Client: The target is a stalk domain-containing protein from Paenibacillus, possibly a single domain of it.

Target sequence: MKKYMIGGVIGAILATSVTVHAETALTTVQAYLWPTTIRINLNGENNQSNPAEIEVLNYKDLAYVPLRFVSEGLGATVKYEEDGRFPGRSIFIDIADDQDLTVRDDHGIVGMGNFTFVHGNRSYMTAQIKQYKDIPANHRLRISFYDKEGRLLLKQFLNNYSFVLGGVQTNSTILEGNTESADISKTKIELVIRE

Starting minibinder: RDDAFAAALSSKQRRAIAQDLLEDHNRFVAALKQRGLLERLEELVPTLEELFEYLLKGDDDDDDDDDDRVFQRLQFRFFFFVNQVQRALKRQ

Consultant: None of these binders has been made or tested, so every structure and binding effect is a computed prediction.

Client: If A7Q, F28Y and R73Y are made together, is the predicted binder stronger or weaker?

Consultant: Stronger, in the prediction, and this becomes the working design. In binder helix 1, Phe28 packs against target Val118 and Tyr124. Tyr28 keeps Val118 and hydrogen-bonds to the backbone of His119, which its added hydroxyl makes possible. In helix 3, Arg73 only grazes target Pro87, whereas Tyr73 rests on Pro87 and Ile13, nonpolar partners that suit a ring. Gln7, in the binder's N-terminal loop, makes only faint contact, as alanine does. The pose also shifts, bringing binder Glu50 onto target Val9 and Ile10, so no single edit can take the credit.

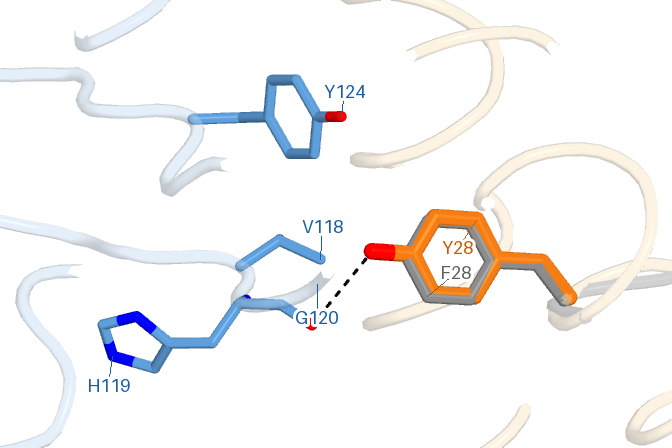
F28Y near target Val118, His119 and Tyr124, with the old binder laid onto the new pose, the old side chain gray, the new one orange and target residues blue. Each close-up shows one of several predicted models, with close polar atoms joined by dashes; the description keeps to bonds found in a majority of the models.

Client: Do F5Y and D20E hurt or help predicted binding?

Consultant: They hurt it badly in the model. Loop residue Phe5 lies against target Tyr161 and Ser162, while Tyr5 sits among Arg140, Tyr161 and Arg194. In helix 1, the longer Glu20 preserves the salt bridge to target Arg122. Neither change looks damaging locally, but binder Glu50 loses target Ile10 and binder Phe76 loses target Pro87, so the cost may lie farther away.

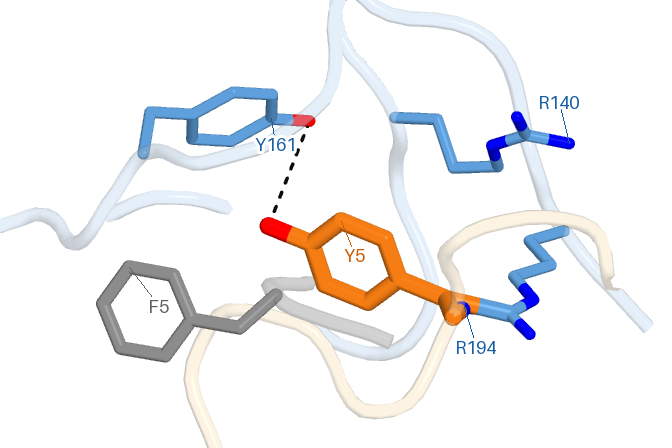
F5Y beside target Arg140, Tyr161 and Arg194, with the old binder laid onto the new pose.

Client: Judge the variant with F5L and Q75F: does predicted binding drop?

Consultant: Yes, it is predicted to drop sharply. Binder Leu5 gives up target Tyr161 and Ser162 for Asn160, perhaps because a branched side chain cannot replace a flat ring. Phe75, in helix 3, touches target Ile174 just as glutamine does, so the extra hydrophobic surface finds no new partner. Binder Glu50 again loses target Ile10.

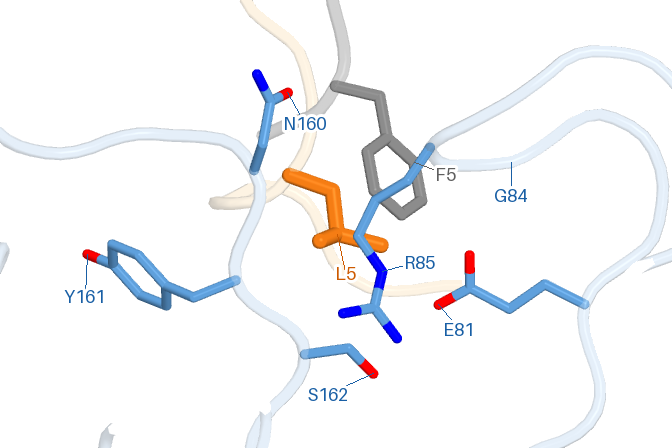
F5L with target Asn160, Tyr161 and Ser162 among the surrounding residues.

Client: Does predicted binding rise after I17Q, E50Y and Q86N?

Consultant: No, it falls steeply, and the model cannot place the binder reliably. In the working design, helix 1's Ile17 leans on target Arg122, helix 2's Glu50 hydrogen-bonds to the backbone of target Val9 and Ile10, and helix 3's Gln86 bonds to the backbone of target Phe117. Tyrosine lacks the carboxylate that suits backbone NH groups, and asparagine has less reach than glutamine. Either could matter, as could making position 17 polar.

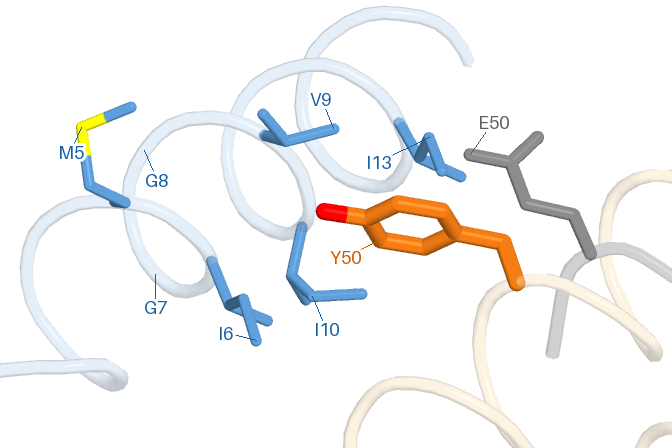
E50Y beside the target stretch from Met5 to Ile10, and Ile13.

Client: With F5D and V82A, would you expect a stronger or weaker binder?

Consultant: Much weaker, by prediction, with no trustworthy placement to inspect. The edits remove the binder ring that meets target Tyr161 and shrink the helix 3 valine that meets target Val118. Losing nonpolar surface at both sites is a plausible cause.

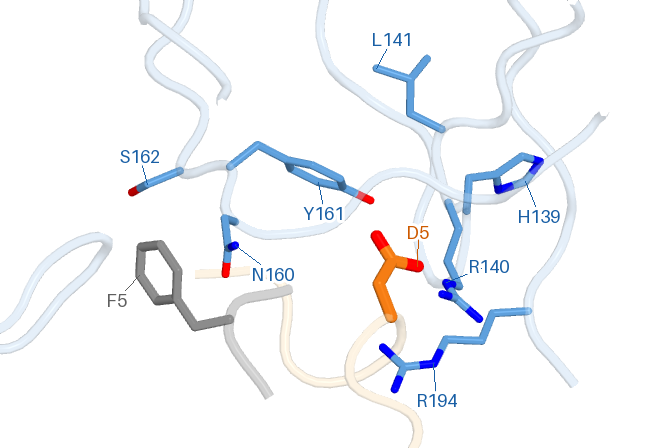
F5D near target Arg140, Tyr161, Ser162 and Arg194, with the variant laid onto the earlier design's pose.

Client: Say whether F76K and F79M hurt or help in the model.

Consultant: Neither; predicted binding is about the same, and the working design stays. Both sit in binder helix 3. Lys76 trades packing on target Phe86 and Pro87 for a salt bridge with Asp83. Met79, flexible but still hydrophobic, keeps target Tyr124, Ser172 and Ile174 while losing Thr173. The pose shifts and binder Arg77 picks up target Phe86, so gains may offset losses.

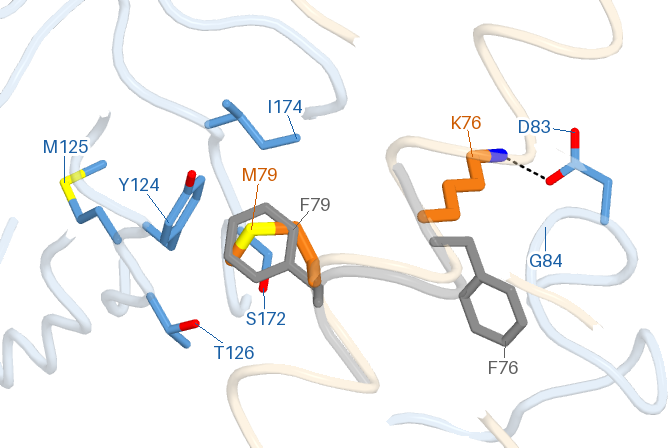
F79M and F76K with target Asp83, Tyr124, Ser172 and Ile174.

Client: Does predicted binding drop with E23S, D24S and E53N?

Consultant: Yes, the predicted drop is large, and the binding position becomes uncertain. In the working design's helix 1, Glu23 hydrogen-bonds to target Asn121, and Asp24 bonds to the backbone of Asn121 and Arg122 and to Tyr124. Short, uncharged serines probably cannot sustain that network. Helix 2's Glu53, which touches target Met5, also changes, so the blame cannot be separated.

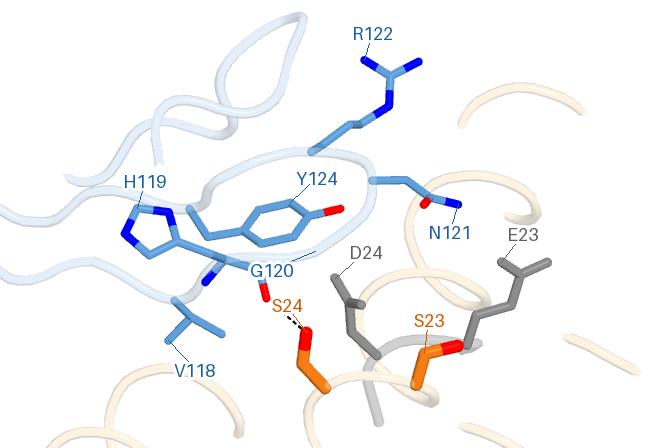
D24S and E23S beside target Gly120, Asn121, Arg122 and Tyr124.

Client: Determine whether predicted binding rises after D3S and A6R.

Consultant: Yes, it rises in the prediction, and both edits join the working design. In the binder's N-terminal loop, Asp3 only brushes target Tyr161, whereas Ser3 packs on Phe163 and forms a backbone-to-backbone hydrogen bond with it. Ala6 has no steady partner, but Arg6 lies against target Asn160. Between them, binder Ala4 settles on target Ser162, and binder Phe5 gains a backbone bond to Asn160. The loop seems to benefit from lying along this target segment like a short strand.

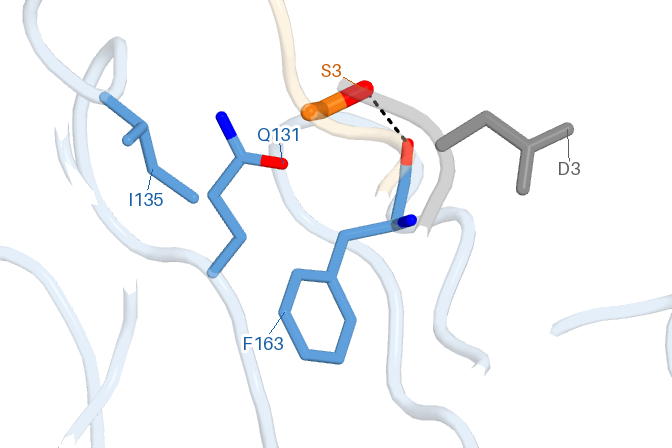
D3S near target Gln131, Ile135 and Phe163, with the old binder laid onto the new pose.

Client: Would F5D with F76E give a stronger or weaker predicted binder?

Consultant: Far weaker, the model says. Binder Phe5 now packs against target Arg140, Asn159, Tyr161 and Arg194. Asp5 retains Tyr161 and makes a salt bridge with Arg194, but its backbone bonds disappear, along with the contacts of binder Ser3, Ala4 and Arg6. A charge pair seems a poor substitute for the ring. Binder Glu76 also leaves target Pro87 and scarcely reaches Phe86.

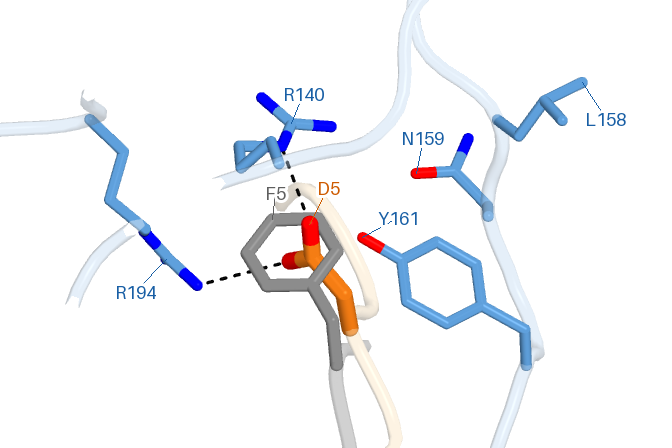
F5D among target Arg140, Asn159, Tyr161 and Arg194.

Client: Do S3G and R27Y hurt or help predicted binding?

Consultant: They hurt it greatly in the model. Binder Gly3 keeps the backbone bond to target Phe163 but loses the packing, and its flexibility may loosen the loop. In helix 1, arginine and tyrosine at position 27 both merely skim target Asn121. Binder Thr47 loses target Val9, and binder Glu50 its bond to target Gly7. The local changes don't readily explain so large a fall.

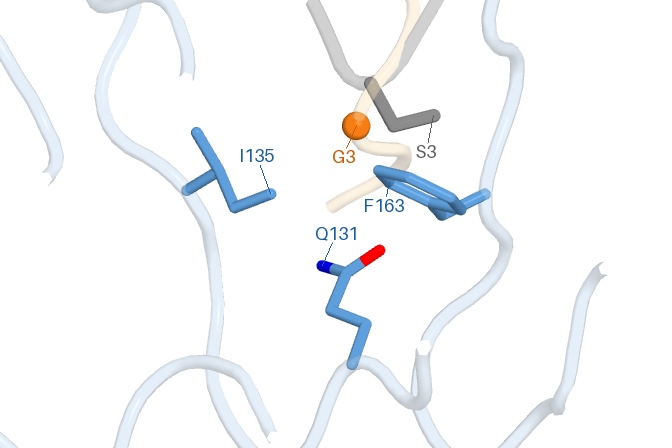
S3G beside target Gln131, Ile135 and Phe163.

Client: Judge F76E, F79M and V82A together: does predicted binding drop?

Consultant: Yes, it is predicted to drop, though less drastically. Binder Glu76 exchanges target Phe86 and Pro87 for a salt bridge with Arg85. Met79 holds target Tyr124 and Ser172 but loses Thr173 and Ile174, while Ala82 still touches target Val118. Since Met79 is tolerated alongside Lys76, the trouble may be the cumulative thinning of helix 3's nonpolar face.

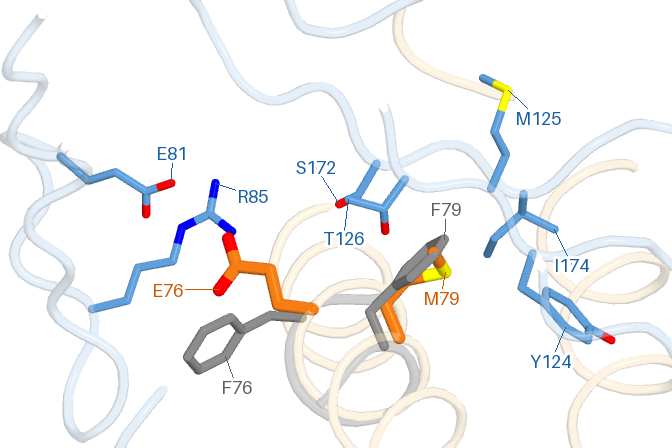
F79M and F76E with target Arg85, Tyr124, Ser172 and Ile174.

Client: Does predicted binding rise after R6P and V82A?

Consultant: No, it falls a long way in the prediction. Binder Pro6 touches target Asn159 instead of Asn160, Ser3 loses its backbone bond to target Phe163, and Ala4 leaves target Ser162. Proline's constrained backbone may disrupt the strand-like arrangement. Ala82 keeps target Val118 and also appears in the previous, milder loss, which points toward proline without proving it.

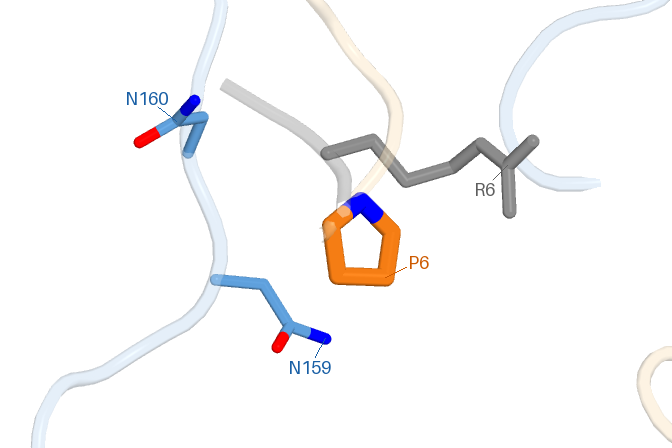
R6P beside target Asn159 and Asn160.

Client: If F5W, I17W and E50Y are made, is the predicted binder stronger or weaker?

Consultant: Much weaker, as modelled, and the pose shifts. Binder Trp5 keeps target Arg140 and Arg194 but loses Asn159, Tyr161 and the backbone bonds, and its loop neighbours lose contacts too. Tyr50 has no stable partner, whereas glutamate bonds to the backbone of target Gly7, Val9 and Ile10. Trp17 retains target Arg122 and Ile174 and adds Glu176, apparently too little to compensate.

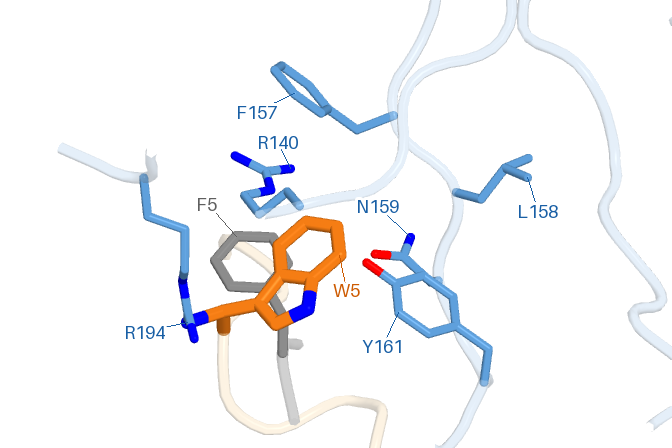
F5W near target Arg140, Asn159, Tyr161 and Arg194, with the old binder laid onto the new pose.

Client: Say whether I17F and D66N hurt or help in the model.

Consultant: They hurt predicted binding. Binder Phe17 meets target Arg122 and Ile174 as isoleucine does, and helix 3's Asn66 stays on target Leu14. Helix 3 gains some packing, but the N-terminal loop loses its bond to target Phe163 and contacts with Ser162 and Asn159. The edited sites don't reveal why.

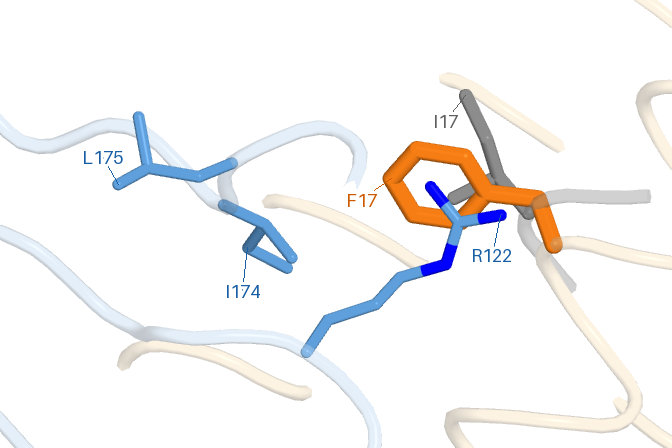
I17F with target Arg122, Ile174 and Leu175.

Client: Does predicted binding drop with R1A and Y73N?

Consultant: Yes, it drops in the model. The binder's first residue hardly meets target Asp134 in either form. The smaller, polar Asn73 loses target Ile13 and only grazes Pro87. The pose shifts, and binder Thr47 and Glu50 lose target Val9 and Gly7, respectively. The missing ring is the likelier cause, though it isn't isolated.

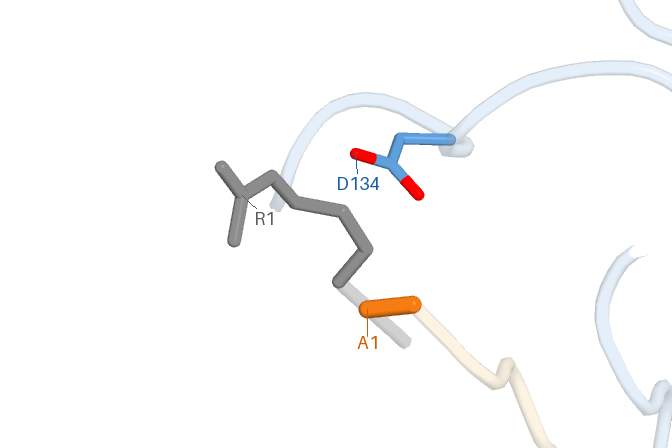
R1A near target Asp134, with the old binder laid onto the new pose.

Client: Which design comes out best overall?

Consultant: The one carrying D3S, A6R, A7Q, F28Y and R73Y. It is predicted to bind far better than the start, with a confidently modelled interface.

Its sequence: RDSAFRQALSSKQRRAIAQDLLEDHNRYVAALKQRGLLERLEELVPTLEELFEYLLKGDDDDDDDDDDRVFQYLQFRFFFFVNQVQRALKRQ

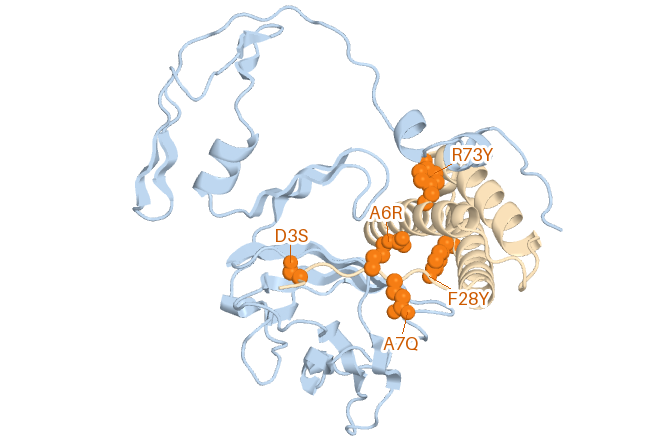
The whole final complex, with the target pale blue, the binder pale orange and side chains that differ from the start as orange spheres.

Client: What does this target want from a binder?

Consultant: The predictions favor an N-terminal loop lying along target Asn159 to Phe163, with Ser3, Phe5 and Arg6, and with Gln7 bonding to target Arg140. Every variant replacing Phe5 fares much worse, even with another aromatic, though always alongside other edits.

They also favor carboxylates facing exposed target backbone: binder Asp24 at Asn121, supported by Asp20 and Glu23, and binder Glu50 at Gly7, Val9 and Ile10. Binder Tyr28 and Gln86 supply hydrogen bonds to the backbone of target His119 and Phe117. Nonpolar binder residues Ile17, Leu21, Phe78, Phe79 and Val82 cover target Val118, Tyr124 and Ile174, while binder Tyr73 covers target Ile13 and Pro87.

Binder positions 76 and 79 show some latitude, accepting lysine and methionine together. Otherwise, the predictions argue against glycine or proline in the loop, shortening the hydrogen-bonding side chains, tyrosine at 50, bulky rings at 17, and thinning helix 3's nonpolar face.